Biochemist: How does a small protein grip a surface where exposed strand backbone and greasy side chains lie among charged groups? That is the problem posed by this site on a BF3164 family lipoprotein from Phocaeicola.

The target sequence is: NWISFPSSLLPSEGDFTVMNSNRIAVNTRLHRVVSGMRFYNKLYLYDVEKKEMLKEVMIGRNPIFPILEGQSINGESQLCCMETHATDQYVYVLMQRVREKDWDNADGEPSRIIVLDWELNYVKTYQLAHHTNSFAIDVRNNRILYTAANDEGHTILYYWKETFDDVK

The starting minibinder is: MYFLYFRFKKVIYEDDYVILDADAYLKDENGNIIKRKAYLIIPDGDGIEVKLVDEDTGEVIPLPAKLLN

Co-folded model of the target and the binder:
């Protein structure tokens, strides 16, 4: 499942590994994998049975590339996909709106979850109320959950109700 | 030491509760990022229980948490 990038964008082997940080989701029925990239605003769709890339899509209007500082990622780099999960019908990609240096800033620009089908066609966007780095899909209880920190020393797990077609 | 965020890995279903299997990321007093295994346990009724596990020592630490709609 290795993805090649143009050599002009690749750092040394160590930096190359960081640049290719990704989050994947699998559909075993369709034999497909979606890969969301941490430092690029791109999603890749693979057919695991045919061993080929089917599609790539860009999220947003302009391409985003990591900013390198020697062999490491510069903190000013825009974070992109931080988490990917899926159901049988849809792919859910958490897209960040903060830079690498602000990955743990609770007051950062709130994150978004982009929903696509398994052909990477856009379906809808959930605008979260908080910056967060991950989420969970609880299909049985028809909800999506994420965490955000608060000042009282409690971890808050937020959720909203969502009906999933592949539940019943 | 204080909590930063969870990375949720999978959802485990039991008869009367759900477990969110996660990694918890924390920051110690020196600013170092520390990772712990986390289980967020949500019963069918009200409430949530969060447990952090130090994988090196096996120590289990509860984390105060709330579930909000």
């Amino acid at each position: 499942n290795w993805i090649s990038f143009p050599s002009s964008l690749l750092p040394s082997e160590g930096d190359f590994t960081v640049m290719n940080s990704n989050r994947i989701a699998v559909n075993t029925r369709l034999h497909r994998v979606v890969s969301g990239m941490r430092f690029y605003n791109k999603l890749y769709l693979y057919d695991v049975e045919k061993k080929e890339m089917l599609k790539e899509v860009m999220i947003g209007r302009n391409p985003i590339f990591p900013i390198l500082e020697g062999q490491s990622i510069n903190g000013e780099s825009q974070l992109c996909c931080m988490e990917t999960h899926a159901t049988d019908q849809y792919v859910y990609v958490l897209m960040q709106r903060v830079r690498e240096k602000d990955w743990d800033n609770a007051d950062g620009e709130p994150s978004r979850i982009i929903v696509l089908d398994w052909e990477l066609n856009y379906v809808k966007t959930y605008q979260l109320a908080h910056h967060t780095n991950s989420f969970a899909i609880d299909v049985r209880n028809n909800r999506i959950l994420y965490t955000a920190a608060n000042d009282e020393g409690h971890t808050i797990l937020y959720y909203w109700k969502e009906t999933f077609d592949d539940v019943k | 030491m204080y909590f930063l965020y969870f990375r949720f890995k999978k959802v485990i279903y039991e008869d009367d509760y759900v477990i969110l299997d996660a990694d918890a990321y924390l920051k110690d007093e020196n600013g170092n990022i520390i990772k712990r295994k986390a289980y967020l346990i949500i019963p069918d009724g009200d409430g949530i229980e969060v447990k952090l596990v130090d994988e090196d020592t096996g120590e289990v630490i509860p984390l105060p948490a709330k579930l909000l709609n």

Structural biologist: It has to match hydrogen bonds, shape and charge together. The structures here are computed, and each change in binding reflects how a predictive model rates that variant's interface, with nothing measured. Arg23 and all residues numbered above 69 are the target's; the others we name are the binder's. Each trial starts from the best design so far, the parent sequence.

Biochemist: What happens in the first trial, with F8L and Y13R?

Structural biologist: Both sit in the binder's first strand. Phe8 lies against target Ser134, Phe135, Ala136, Thr147 and Leu157, while Tyr13 hydrogen-bonds to Asp138 and the backbone of Val139 and Arg140. The pair gives a large predicted loss. No reliable bound arrangement emerges, so I can only infer that at least one ring matters.

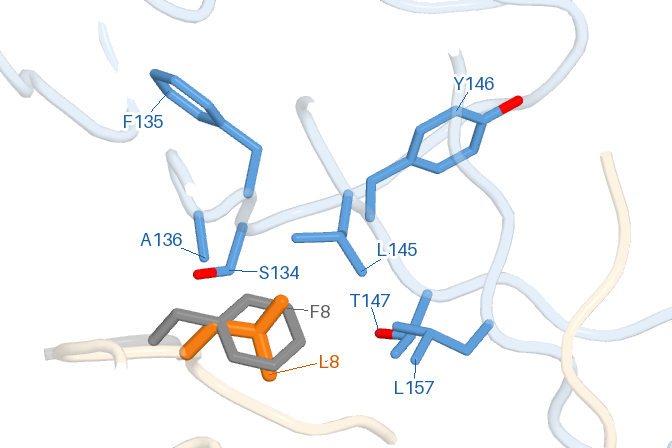
F8L near target Phe135, Ala136 and Thr147, with the old side chain gray, the new one orange and target residues blue. These views use one predicted model apiece and draw its polar contacts as dashes; the text counts only contacts that most of the models share.

Biochemist: And F8N with L68Q?

Structural biologist: Besides its ring contacts, Phe8 makes backbone hydrogen bonds to His85 and Ser134. Leu68, in the binder's tail, touches Ile156 and Tyr158. Predicted binding is weaker. The binder shifts, Asn8 only grazes His85, and Gln68 hydrogen-bonds to Ala129 and Tyr146. A small polar residue probably cannot replace the ring, though either mutation could contribute.

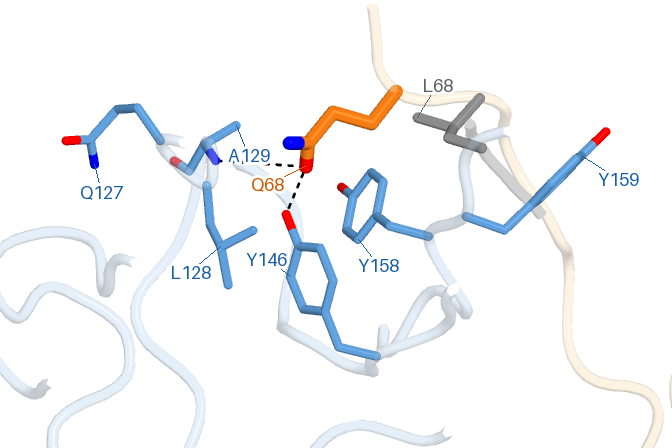
L68Q near target Leu128, Ala129 and Tyr146, with the old binder laid onto the new pose.

Biochemist: What about V18R and I42D?

Structural biologist: Val18, in the second strand, lies loosely beside Asp138 and Arg143; Ile42, in the third, skims Arg143, Leu145 and Leu157. This variant is expected to be a much weaker binder. Arg18 forms a salt bridge with Asp138 but approaches positive Arg143, and Asp42 finds no lasting partner. Repulsion and the cost of stripping water from charges may outweigh the bridge.

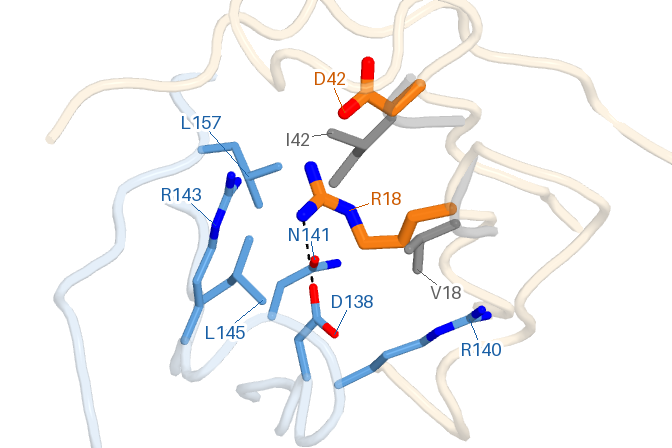
V18R and I42D near target Asp138, Arg143, Leu145 and Leu157.

Biochemist: How do F3P and V11A fare?

Structural biologist: In the first strand, Phe3 rests on Thr155, and Val11 brushes Ala136 and Ile137. Predicted binding is about the same. The binder shifts, with Pro3 making a backbone hydrogen bond to Thr155 and Asp44 pairing with target Arg140. These may offset contacts lost along the first strand.

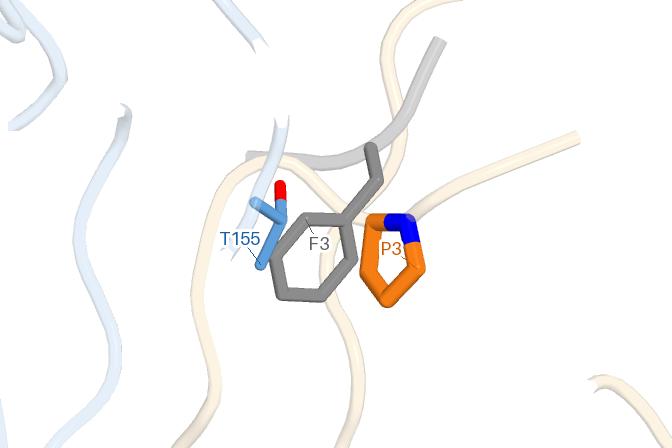
F3P beside target Thr155.

Biochemist: What do R7K and E14N do?

Structural biologist: Arg7, in the first strand, forms a salt bridge with Glu83 while lying against the target's like-charged Arg23. Loop residue Glu14 bonds through its backbone to Arg140. There is a predicted loss. Lys7 keeps the bridge and Asn14 the backbone bond, so those contacts don't explain it. Binder Phe8 loses its bond to His85, which may reflect a less well seated strand.

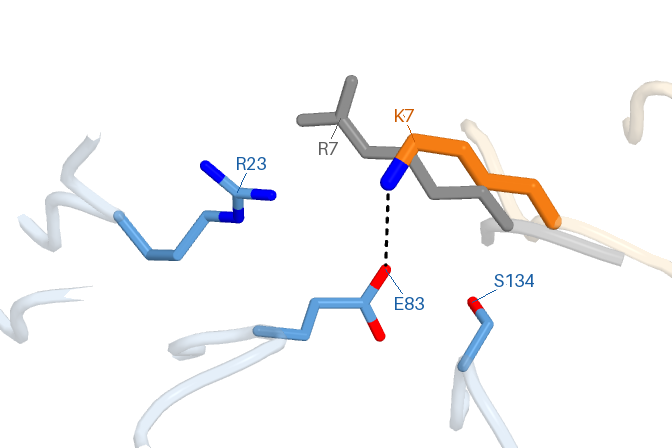
R7K near target Arg23, Glu83 and Ser134.

Biochemist: And R7H together with L63F?

Structural biologist: Arg7 has that bridge to Glu83, and Leu63, in a binder loop, only just reaches Thr155. The prediction is essentially unchanged. His7 hydrogen-bonds to Glu83 and Phe63 settles against Thr155, while other contacts with Thr155 and Leu157 disappear. Relief from repulsion by target Arg23 might balance the lost bridge.

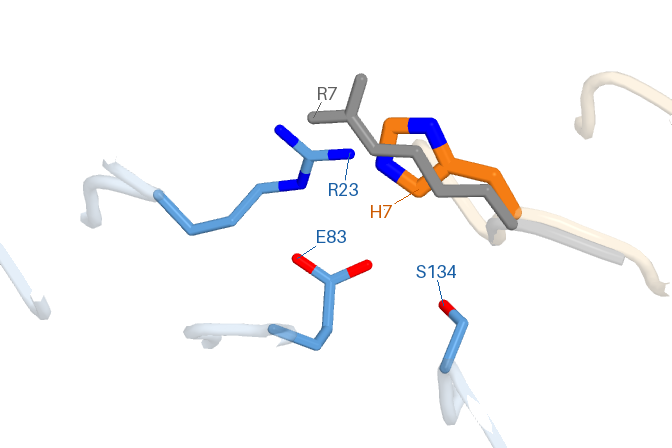
R7H near target Arg23, Glu83 and Ser134.

Biochemist: What if L63F comes with P64N?

Structural biologist: Leu63 again grazes Thr155, while Pro64 touches His154 and pairs with the backbone of Thr155. This brings a predicted gain and becomes the parent sequence. Phe63 lies against Thr155, which Asn64 hardly reaches. Replacing proline may free the loop to seat the larger ring, but neither mutation is tested alone.

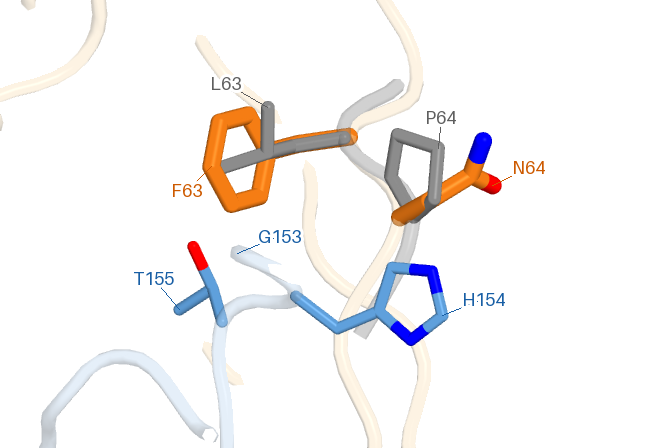
L63F and P64N near target Gly153, His154 and Thr155.

Biochemist: From that parent sequence, what about R7Y and A65D?

Structural biologist: Arg7 contacts target Arg23, Glu83 and Ser134; Ala65, in the binder's last strand, touches Thr155. Predicted binding is much weaker. Tyr7 meets Trp103, Asn133 and Ser134 but leaves Glu83, Asp65 has no stable contact, and Phe8 loses His85 and Thr147. A disturbed first strand or an unpartnered charge could be responsible.

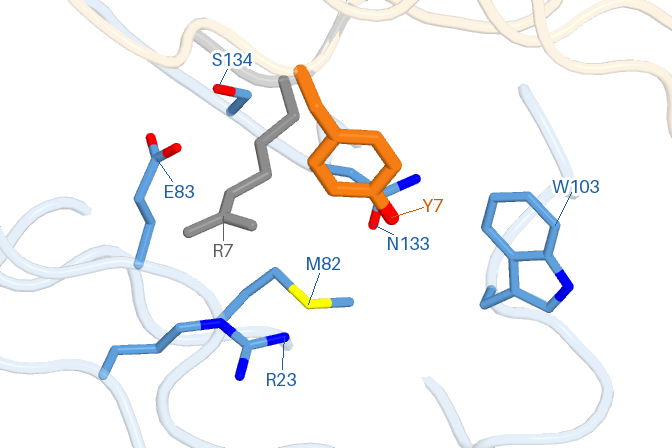
R7Y near target Glu83, Trp103, Asn133 and Ser134.

Biochemist: What comes of L67W and N69V?

Structural biologist: Near the binder's end, Leu67 touches Leu157 and Tyr159, and Asn69 touches Tyr159. There is little predicted change. Trp67 spreads across Arg143, Tyr159, Trp160 and Lys161, but Val69 disengages and Arg7 loses its salt bridge. The gains and losses may cancel.

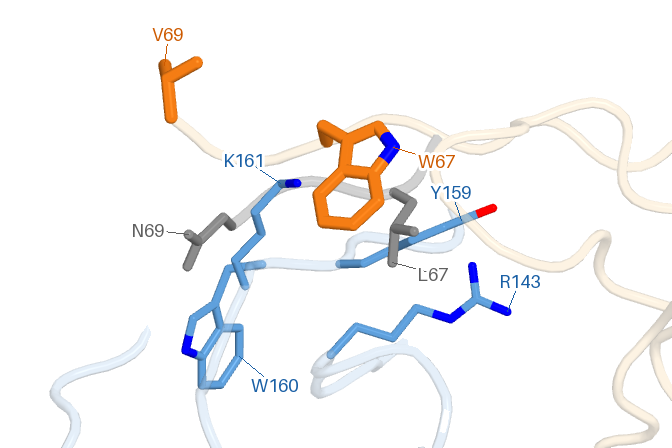
L67W and N69V near target Arg143, Tyr159, Trp160 and Lys161, with the old binder laid onto the new pose.

Biochemist: And the trial with F3Y and I42V?

Structural biologist: In this parent sequence, Phe3 only brushes Thr155, and Ile42 rests against Leu157. The variant is expected to be a stronger binder, so both mutations join the parent sequence. Tyr3 makes a backbone hydrogen bond to Thr155, while Val42 makes only light contact. Binder Phe6 gains a backbone bond to Thr147, Phe8 reaches Tyr146, and Leu20 meets Leu145. The smaller valine may let its neighbors settle, though I cannot separate its effect from the tyrosine's.

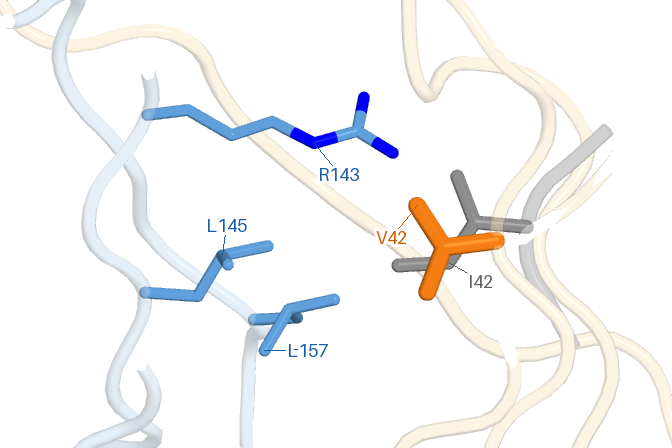
I42V near target Arg143, Leu145 and Leu157.

Biochemist: How does that parent sequence respond to F63D and A65E?

Structural biologist: This stretch now sits further along the target strand, with Phe63 covering Thr155, Ile156 and Leu157, and Ala65 touching Leu157. The predicted loss is large. Neither acid holds a contact, and Asn64 loses its backbone pairing with Leu157. Two carboxylates probably prefer water to this largely nonpolar patch.

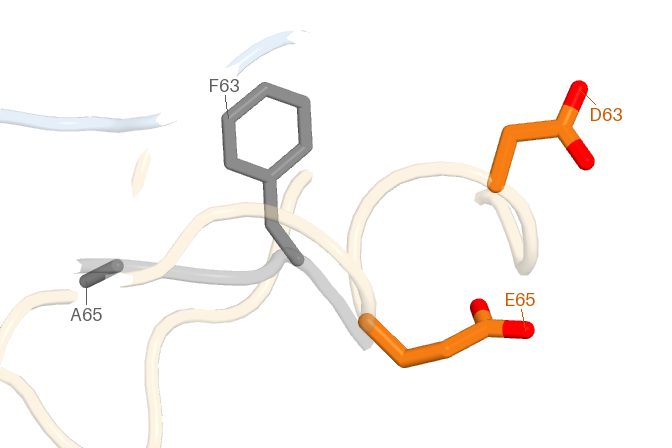
F63D and A65E, with the old binder laid onto the new pose and no target residue close enough to draw.

Biochemist: What about V11R and D44Q?

Structural biologist: Val11 has only glancing contacts with Ala136 and Ile137. Asp44, in a binder loop, forms a salt bridge with Arg140 and a hydrogen bond with Asn141. Binding is predicted to be far weaker. The binder shifts, Arg11 and Gln44 scarcely engage, and Arg7 parts from Glu83. Losing the charge pair at Arg140 is a plausible cause, although Arg11 may also disturb the fit.

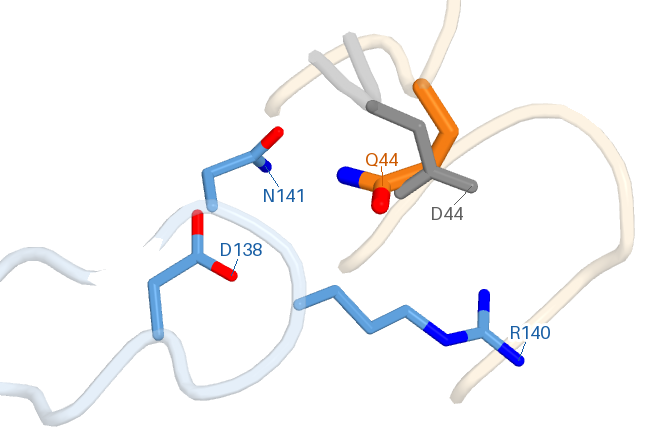
D44Q near target Asp138, Arg140 and Asn141, with the old binder laid onto the new pose.

Biochemist: And G47M with L67E?

Structural biologist: Loop residue Gly47 is just within reach of Arg143 and Tyr159, and Leu67 lies against Tyr159 and Lys161. Predicted binding stays level. Met47 makes fuller contact with Arg143 and Tyr159, and Glu67 still touches Tyr159. Position 67 may be exposed enough to keep a charge in water.

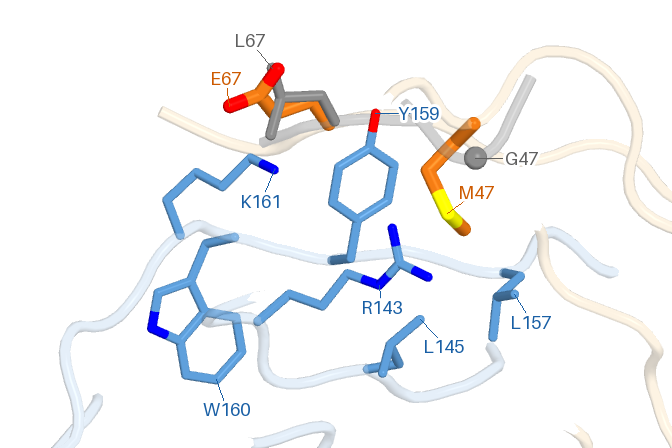
G47M and L67E near target Arg143, Tyr159 and Lys161.

Biochemist: What do E14R and L68I change?

Structural biologist: Glu14 bonds to Arg140, while Leu68 touches Tyr146 and Tyr158 and pairs with the backbone of Tyr159. This is expected to bind about as well as the parent sequence. Those contacts persist, and Ile68 adds Trp160. The charge reversal is probably tolerated because position 14 bonds through its backbone.

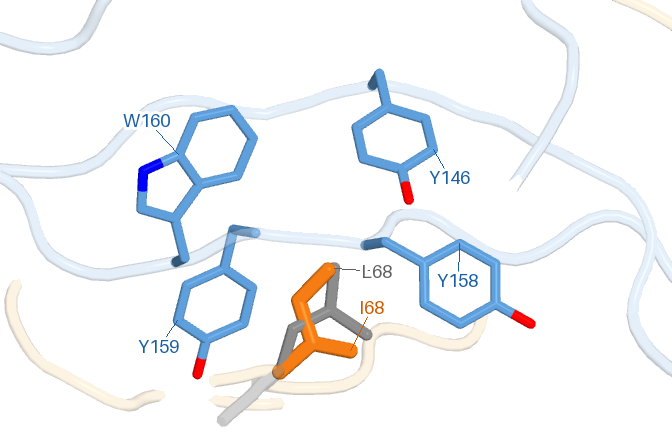
L68I near target Tyr146, Tyr158, Tyr159 and Trp160.

Biochemist: How about Y5N and D44H?

Structural biologist: Tyr5, in the first strand, touches Asp104 and Thr132 and hydrogen-bonds to His131; Asp44 engages Arg140 and Asn141. The result is a predicted loss. Asn5 turns to Trp103 and Asn133, and His44 keeps Asn141 without the salt bridge. Both replacements of Asp44 thus point toward its charge, though losing the tyrosine's reach could matter too.

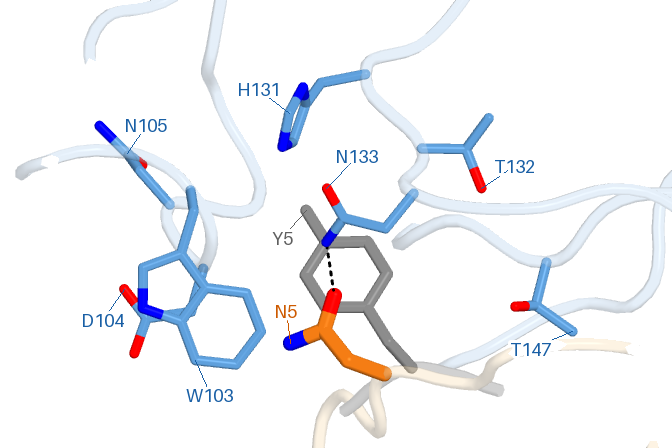
Y5N near target Trp103, Asp104, His131 and Asn133.

Biochemist: What happens with F8W and K27N?

Structural biologist: Phe8 sits among Ser134, Phe135, Ala136, Tyr146 and Thr147, and Lys27, in the second strand, forms a salt bridge with Asp104. A much weaker binder is expected. Trp8 keeps most of those contacts, but Asn27 loses its partner, as Arg7 loses Glu83. The missing bridges, the bulkier ring or both could account for it.

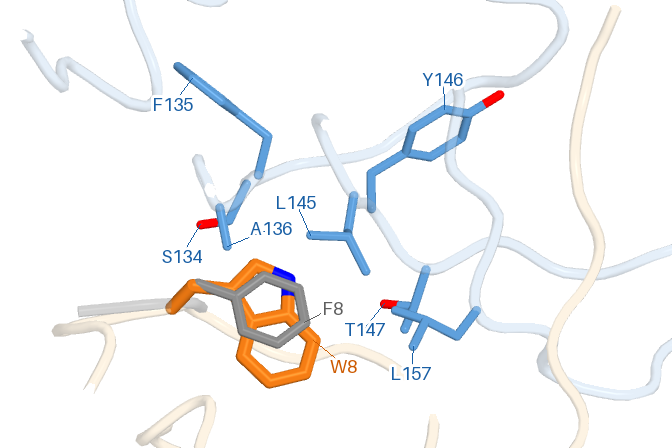
F8W near target Phe135, Ala136, Tyr146 and Thr147.

Biochemist: And K9R with Y13W?

Structural biologist: Lys9, in the first strand, grazes His85. Tyr13 hydrogen-bonds to Asp138 and the Val139 backbone while leaning on Arg140. Predicted binding is far weaker. Arg9 has no steady partner, and Trp13 keeps Arg140 but makes neither hydrogen bond. That suggests the tyrosine hydroxyl matters, without isolating it.

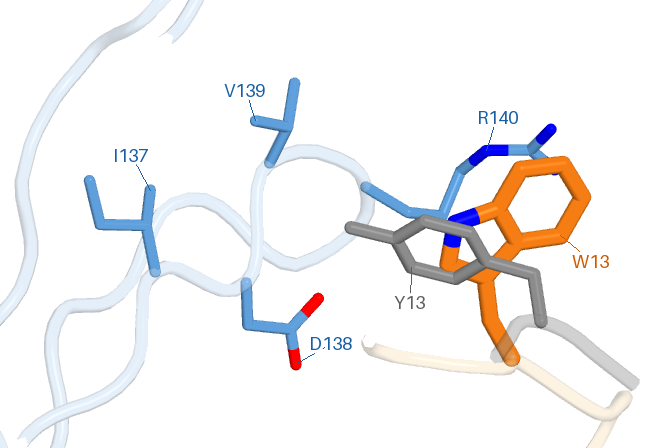
Y13W near target Asp138, Val139 and Arg140.

Biochemist: Which design comes out best overall?

Structural biologist: The one carrying F3Y, I42V, L63F and P64N, with a large predicted gain over the start and a confidently modelled interface.

Its sequence is: MYYLYFRFKKVIYEDDYVILDADAYLKDENGNIIKRKAYLIVPDGDGIEVKLVDEDTGEVIPFNAKLLN

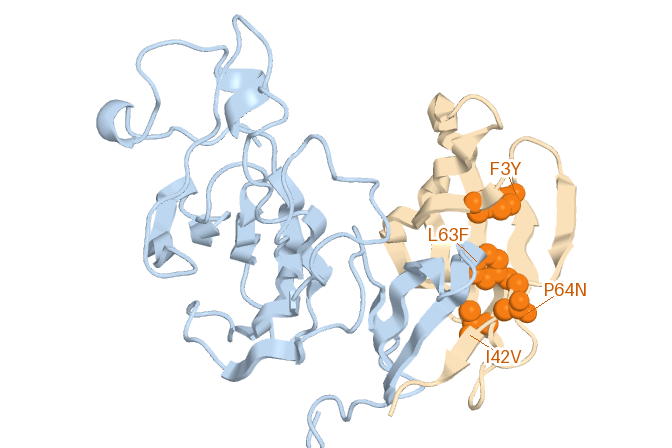
The final complex, with the target pale blue, the binder pale orange and side chains that differ from the start as orange spheres.

Biochemist: So what does this target want from a binder?

Structural biologist: The predictions favor backbone hydrogen bonds from both ends of the binder: the first strand to His85, Ser134, Thr147 and Thr155, and positions 64, 66 and 68 to Leu157 and Tyr159. Among side chains, they favor phenylalanine at 8, a hydrogen-bonding tyrosine at 13, and nonpolar residues at 63 and 65 over Leu157. Phe63 is favored together with Asn64, and Tyr3 with a compact Val42. Around these, they favor keeping Tyr5 near His131, Asp44 against Arg140, Lys27 against Asp104, and arginine or histidine at 7 facing Glu83.

Binder positions 14 and 67 appear tolerant. The predictions argue against resizing the ring at 8, removing the hydroxyl at 13 or the charge at 44, and adding charges at 18, 42, 63 or 65. Because the mutations come in pairs, each preference for a single position remains an inference.